# Designing a minibinder against a PHD-type domain

The target, a PHD-type domain-containing protein from Eumetazoa: MKEMVGGCCVCSDDRGWAENPLVYCDGQGCTVAVHQACYGIVTVPSGNWYCRKCETPERPARTGPRQQRCELCPSRDGAIKPTDNNGWAHVVCALYIPEVRFGNVTTMEPIVLQHIPPERFHKVCYICEESGKGSRSTVGACMQCNKSGCKQQFHVTCAQALGLLCEEAGNYLDNVKYCGYCQHHYSKLVYISIL

The starting binder, a helical protein of 88 residues: HNFPFDIDEELYERYEAIAKRLERVKNGEEVLDLSDEQIQEIIEMFDELKRQLKAIIYNSDEEIRRAAEEVIGEVLRARELFLDLYLR

A model of the two together, with the target as the first chain:
């Protein structure tokens, strides 16, 4: 989404900090910006920095069976990393789909897809359906609304574009819980918070 | 402009003029035909602004960094609008 350009592609916050700066990709035409911690950048280089997509040349069709597109959503924007099956996935998709893991938690790669139940790849994104993008609605894998009892399904990046993703305090102490809600239940959260 | 940081004022004024025209073109209020040479010059303008703003962001305290982060976001979004109108 072009309105989100300039902020972190993972957490959507457009502010950097001294210990967690925003890092802007130097790839030609690339709009990726990420916090150091959101993309698993061990050391911010003093010169140019390139996201994994930009530092990896796209292979010719005969030698490269996979395009640099997320396997978990239809979006072509945002910050991607290699997967455990020689594909690509968004870091934000990996954070919000519960069965997805990172092989190395420090570098946040590869993104491990092997534990995703097959049925996630057959769910229909309601956001795609309501926007008239029905052909995209079953592409990739969906997350489910985190409101107890709700069965609504959507792509992580579709929810991100609508501002429906949240980082919540986890069960204990320094944990972060990555939650997303359908528009209906997100509206209820905002109402309760301002009371 | 009253930025809390130093930036090439001539470059920024050129960017600002182009960004305002781009919004009018986007809204159908203006037709702006550009030669290939002019398109390239505008891309170079955006890229130089990005470079200068990144240097400010990486070398400044929080107050200055926050101001530059807002500006680089605006510049990057205008660049995307430009590319969509003329190259995509």
């Amino acid at each position: 989404m072009k309105e989100m350009v300039g902020g972190c592609c993972v957490c959507s916050d457009d502010r950097g900090w001294a210990e967690n700066p925003l890092v802007y990709c130097d790839g030609q035409g690339c709009t990726v910006a990420v916090h150091q911690a959101c993309y698993g950048i061990v050391t911010v280089p003093s010169g140019n920095w390139y996201c994994r997509k930009c530092e990896t040349p796209e292979r010719p069709a005969r030698t490269g069976p996979r395009q640099q597109r997320c396997e978990l959503c239809p979006s072509r924007d945002g910050a991607i990393k290699p997967t455990d099956n020689n594909g690509w996935a968004h870091v934000v998709c990996a954070l919000y789909i519960p069965e997805v893991r990172f092989g190395n938690v420090t570098t946040m790669e590869p993104i491990v897809l092997q534990h995703i139940p097959p049925e996630r790849f057959h769910k229909v994104c309601y956001i795609c359906e309501e926007s008239g993008k029905g052909s995209r609605s079953t592409v990739g894998a969906c997350m489910q609304c985190n409101k107890s009892g709700c069965k609504q399904q959507f792509h992580v990046t579709c929810a991100q574009a609508l501002g429906l993703l949240c980082e919540e305090a986890g069960n204990y102490l320094d944990n972060v819980k990555y939650c997303g809600y359908c528009q209906h239940h997100y509206s209820k959260l905002v109402y309760i918070s301002i009371l | 402009h009253n930025f809390p940081f130093d930036i090439d004022e001539e470059l920024y004024e050129r960017y600002e003029a182009i960004a305002k025209r781009l919004e009018r073109v986007k809204n159908g209020e203006e037709v702006l035909d550009l030669s290939d040479e002019q398109i390239q010059e505008i891309i170079e303008m955006f890229d130089e602004l990005k470079r200068q703003l990144k240097a400010i962001i990486y070398n400044s305290d929080e107050e200055i960094r926050r101001a530059a982060e807002e500006v680089i976001g605006e510049v990057l979004r205008a660049r995307e609008l430009f590319l969509d109108l003329y190259l995509r």

The site centers on the target's L22–Y24 strand and the loops around it, including E3–G6, D14–W17 and C25–T31. The binder faces it mainly with helices 2 and 3. All structures here, and all judgments about binding, are computed rather than measured.

Each variant is made from the best design so far, the incumbent, and compared with it. Residues belong to the binder unless assigned to the target.

## Helix 3 and the target's D14–W17 loop

Is the variant with E69Q and L76F predicted to bind less well than the incumbent?

Result: Yes, far weaker binding is predicted. In helix 3, E69 lies against target R15 and hydrogen-bonds to the backbone of target G16, while L76 rests on target Y24. The variant has no reliable modelled pose, and the two effects cannot be separated here.

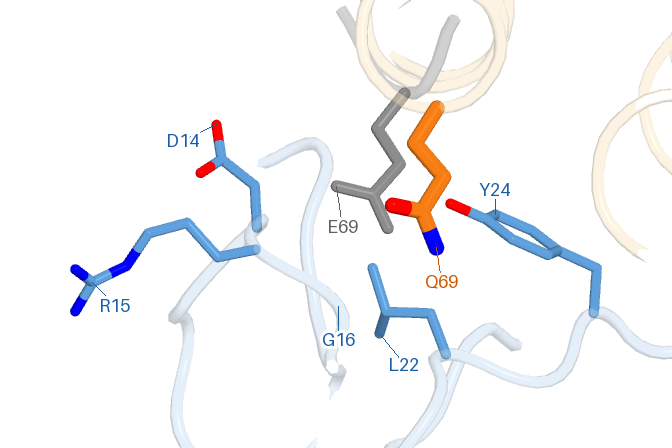
E69Q near target R15, G16 and Y24, with the old side chain gray, the new one orange and target residues blue. These views use one predicted model apiece and draw its polar contacts as dashes; the text goes by what most predictions agree on, which may be fewer bonds.

Is E69Q alone expected to increase affinity?

Result: No; a large decrease is expected, again without a credible pose. Glutamine keeps glutamate's size but loses its charge. This suggests that a carboxylate matters beside the target's G16 backbone and positively charged R15.

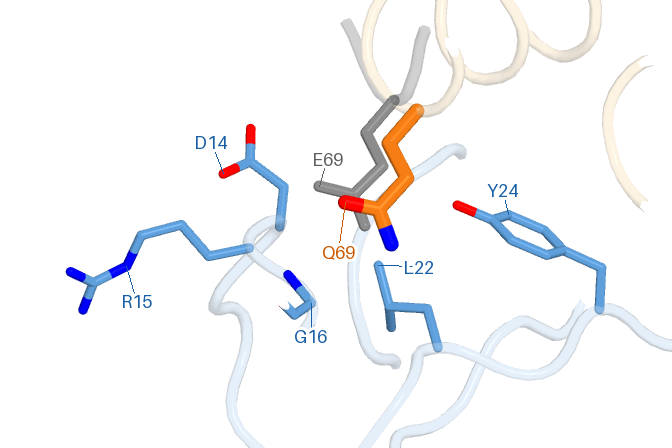
E69Q with target D14, R15 and G16.

Suppose E69Y and E80Y were present. Would the predicted binding be poorer?

Result: Yes, much poorer. Y69 touches target G16, L22 and Y24 and hydrogen-bonds to the L22 backbone, but gives up glutamate's R15 contact and G16 hydrogen bond. Y80, further along helix 3, keeps its contact with target T31 and adds target K2 and V5. Meanwhile I57 leaves target Y24, and R65 loses target G16 while gaining A18. The rings seem to add contacts at the expense of better ones.

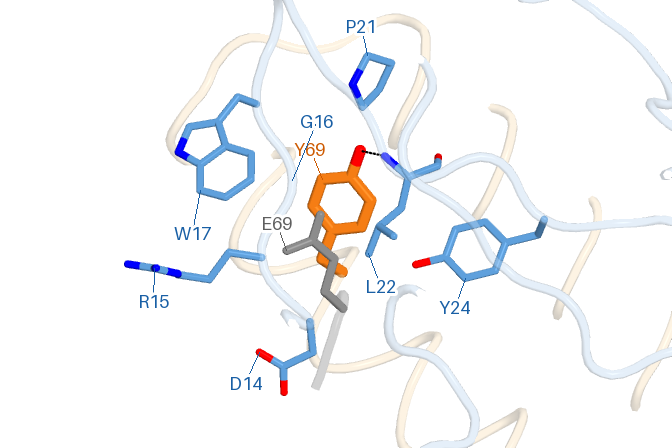
E69Y with target R15, G16, L22 and Y24.

## Helices 2 and 3 around target Y24 and C25

Do K50L and D84M bring about stronger predicted binding?

Result: No, predicted binding weakens sharply, and no dependable pose emerges. K50, in helix 2, hydrogen-bonds to the backbone of target C25, and D84, in helix 3, forms a salt bridge with target K2. Neither nonpolar replacement can do the same, so either loss could be responsible.

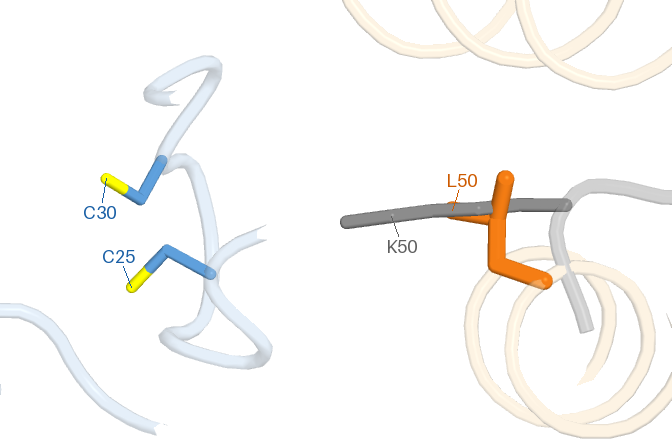
K50L with target C25 and C30.

Is L76F alone worth pursuing for predicted binding?

Result: No, it is predicted to bind far worse. The ring keeps leucine's contact with target Y24 and adds target G6 and T31, and R79 meets target G29. However, R65 no longer rests on target G16 and W17. The extra bulk may disturb how helix 3 sits.

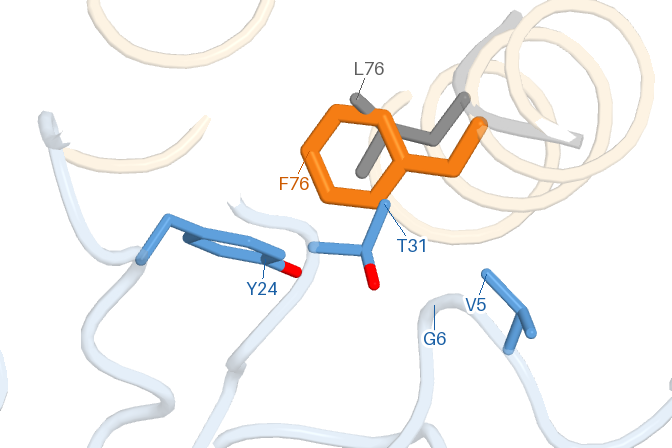
L76F with target G6, Y24 and T31.

Is weaker binding expected from R65K with I72F?

Result: Yes, much weaker binding is expected, and the pose becomes uncertain. In helix 3, R65 lies against target G16 and W17 and hydrogen-bonds to the G16 backbone, while I72 touches target Y24. Lysine lacks arginine's flat, multi-donor tip, and phenylalanine may crowd Y24, but neither explanation is tested alone.

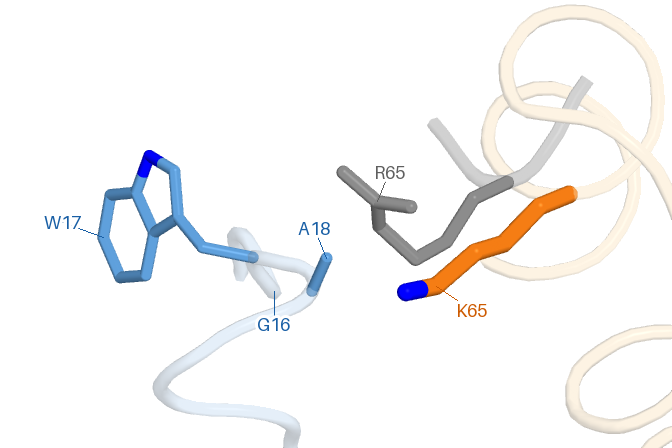
R65K with target G16, W17 and A18.

Are L76V and D84P expected to increase affinity?

Result: No; a steep decrease is expected, with no trustworthy pose. Valine may be too short to reach target Y24 as leucine does. Proline removes the salt bridge to target K2 and tends to break helices, which could also account for the loss.

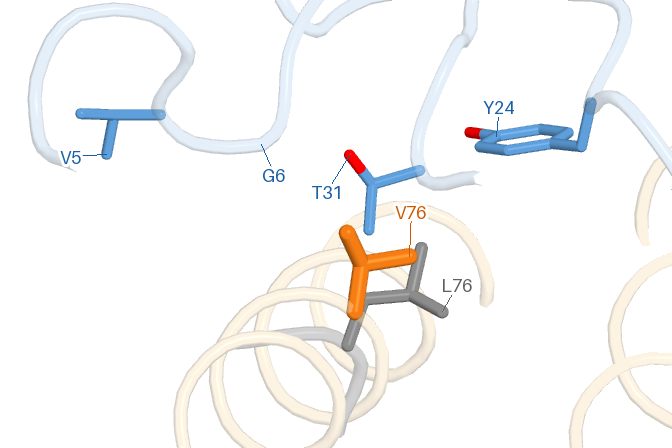
L76V with target V5, G6, Y24 and T31.

## Helix 1 and the neighboring helices

Suppose I18L and E23K were present. Would this be a poorer binder in the predictions?

Result: No, it is predicted to be a better one. Both positions lie in helix 1 and make no lasting target contact before or after, so contacts do not explain the gain. Leucine's greater helix propensity or the reversed charge might contribute. Both mutations are carried forward in the new incumbent.

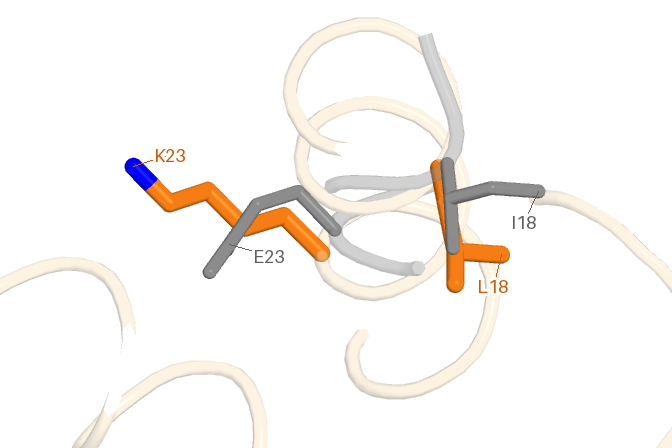
I18L and E23K, with no target residue near enough to be drawn.

Do I57Y and E69Q strengthen the computed binding?

Result: No, computed binding weakens greatly, and no reliable pose is found. I57 reaches target Y24 from helix 2, where tyrosine would need more room. Since E69Q alone already disrupts the starting design's modelled binding, this variant says little about I57Y.

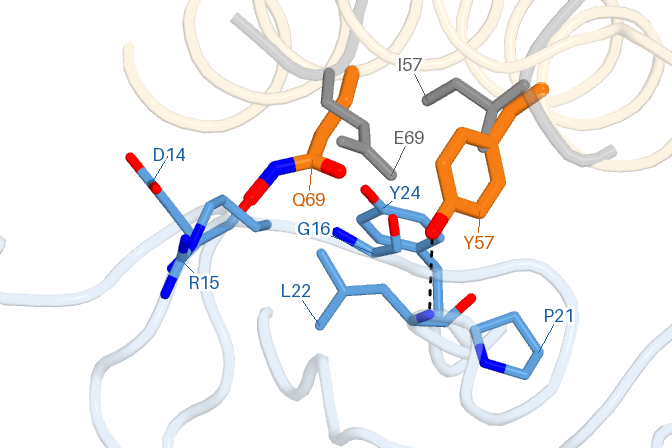
E69Q and I57Y with target R15, G16, L22 and Y24.

Is the variant with M45L and L76F worth pursuing for predicted binding?

Result: No, it is predicted to bind worse. Position 45, in helix 2, has no regular target contact with either side chain. F76 again spans target G6, Y24 and T31, and K50 and R79 gain backbone hydrogen bonds to target G27 and G29, respectively. Against this, R77 loses target E3, D84 loses its salt bridge to target K2, and E80 leaves target T31 and approaches the like-charged target D77. This is consistent with phenylalanine fitting poorly.

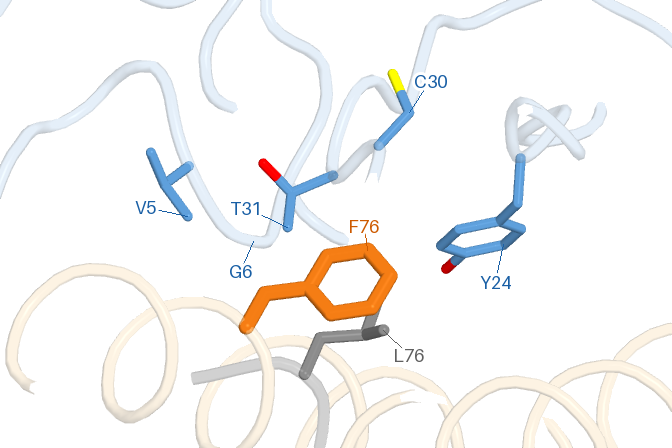
L76F with target G6, Y24 and T31.

## The target's C25–T31 loop

Is the R79L variant predicted to bind less well than the incumbent?

Result: No; far better binding is predicted. R79, in helix 3, only grazes target G29, whereas leucine settles against target G29 and T31. A compact nonpolar side chain probably covers this small, uncharged patch better than a flexible, charged one.

The pose also shifts. D47 now touches target Q28 and hydrogen-bonds to the backbone of target G29, and E69 gains target L22, while Y58 loses target Y24 and E80 loses target V5. Some of the benefit may come from this rearrangement. R79L joins the incumbent.

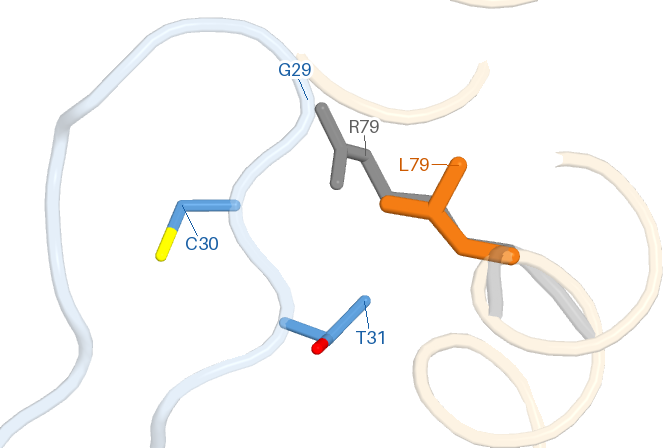
R79L with target G29, C30 and T31, the old binder laid onto the new pose.

Are K50L and K54N expected to raise affinity?

Result: No; a large drop is expected, without a credible pose. In the incumbent, K50 hydrogen-bonds to the backbone of target C25 and C30. K54, a helical turn away, lies against target Y24, hydrogen-bonds to its backbone and forms a salt bridge with target D26. Leucine has no side-chain donor and asparagine is short and neutral, so both anchors are probably lost.

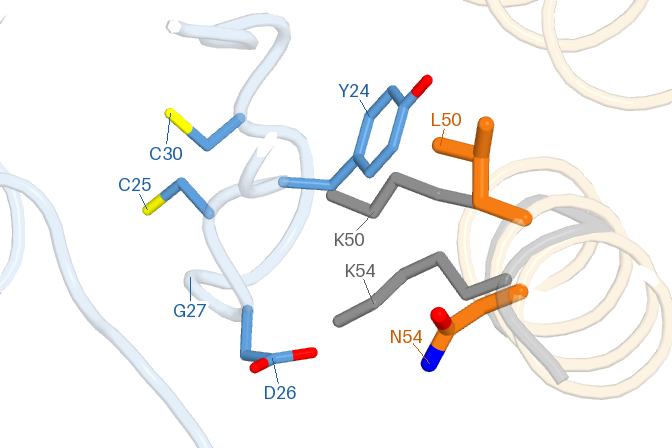
K54N and K50L with target Y24, C25, D26 and C30, the variant laid onto the earlier design's pose.

## The loops on either side of the target's strand

Suppose R65N were present. Would predicted binding be poorer?

Result: Yes, poorer binding is predicted. R65 now just brushes target G16, and the shorter asparagine makes no lasting contact. K50 gains a hydrogen bond to the backbone of target G27, but E69 loses target R15. Arginine may help indirectly, by positioning E69.

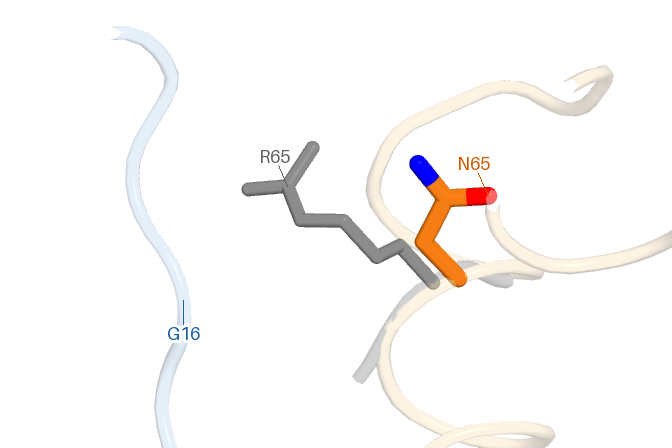
R65N with target G16.

Does E69L bring about stronger modelled binding?

Result: No, modelled binding falls steeply. Leucine only skims target D14, L22 and Y24, losing glutamate's close contact with target R15 and L22 and its hydrogen bond to target G16. R66 also lets go of target R15 and G16, and I57 of target Y24. As with glutamine and tyrosine, the missing carboxylate is the likely cause.

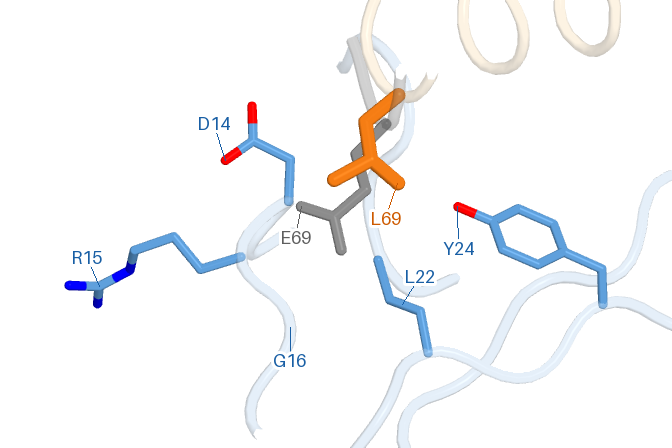
E69L with target D14, R15, G16, L22 and Y24.

Is K50R worth pursuing for predicted binding?

Result: Not for binding, which is predicted to stay about the same, so K50 remains. Arginine preserves the hydrogen bonds to the backbone of target C25 and C30 and adds one to target G27. Y58 gains another with the backbone of target L22. Either long, positive donor apparently serves, and the extra bonds bring no clear benefit.

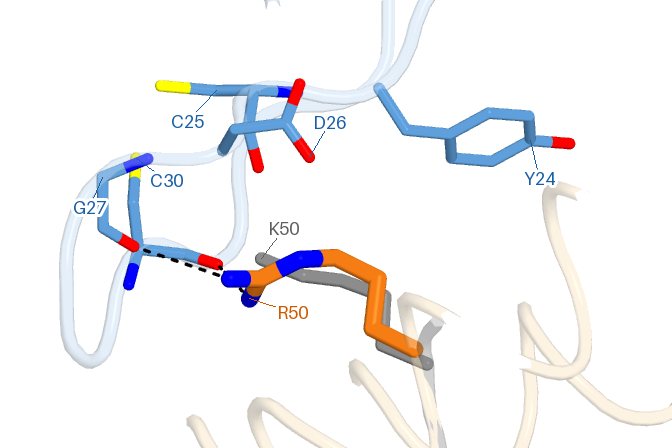
K50R with target C25, G27 and C30.

Is the L83R variant expected to bind less well than the incumbent?

Result: No, comparable binding is expected, and L83 stays. Late in helix 3, leucine makes only glancing contact with target G29 and T31. Arginine hydrogen-bonds to the G29 backbone but brings its positive charge near target K53, and the two effects may cancel.

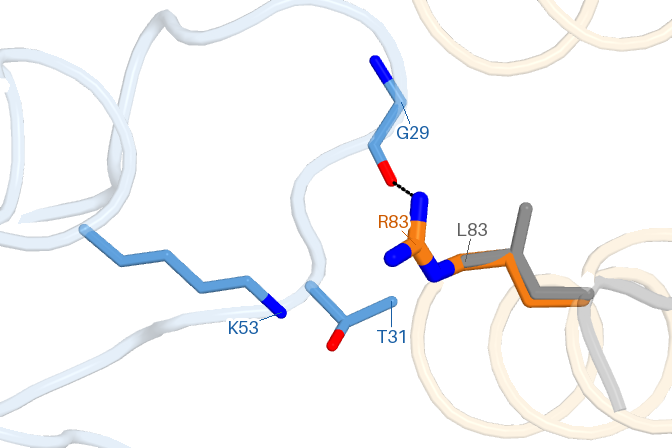
L83R with target G29, T31 and K53.

Are R65T and R66Y expected to increase affinity?

Result: No; a decrease is expected. T65 loses the light contact with target G16. Y66 still rests on target R15 but lacks arginine's hydrogen bond to the G16 backbone, and E69 loses target R15 and L22. Either mutation could be loosening this end of helix 3.

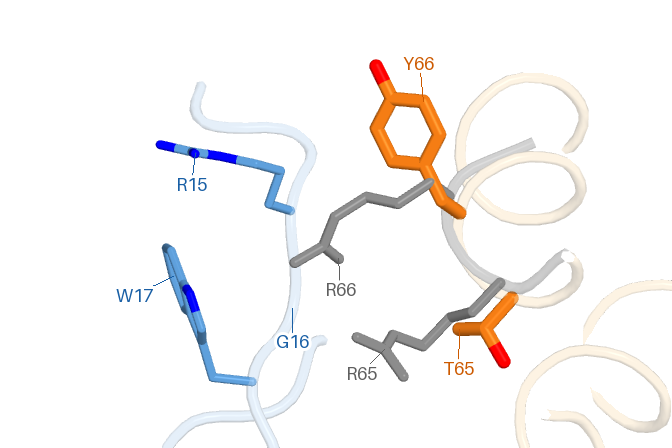
R66Y and R65T with target R15, G16 and W17.

## What the target wants

The best design carries I18L, E23K and R79L. It has a confidently modelled interface and is predicted to bind far better than the start.

Its sequence: HNFPFDIDEELYERYEALAKRLKRVKNGEEVLDLSDEQIQEIIEMFDELKRQLKAIIYNSDEEIRRAAEEVIGEVLRALELFLDLYLR

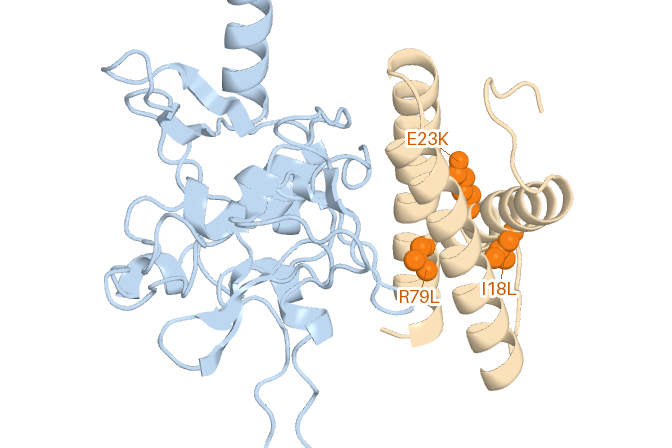
The final complex, with the target pale blue, the binder pale orange and the side chains that differ from the start as orange spheres.

The predictions favor glutamate at 69, beside target R15 and G16, flanked by arginines at 65 and 66. They favor lysine or arginine at 50, donating hydrogen bonds to the target's C25–C30 backbone, and lysine at 54, bridging target Y24 and D26. Medium-sized aliphatic side chains at 57, 72 and 76 surround target Y24, and leucine at 79 covers target G29 and T31. The evidence for 54, 57, 66 and 72 comes only from paired mutations, as does that for L18 and K23 outside the interface. Position 83 accepts leucine or arginine.

The predictions argue against removing the carboxylate at 69, shortening R65, placing phenylalanine at 76 or stripping helix 2 of its positive anchors. They also caution against choosing a side chain just because it touches more of the target, since several such gains come with losses elsewhere.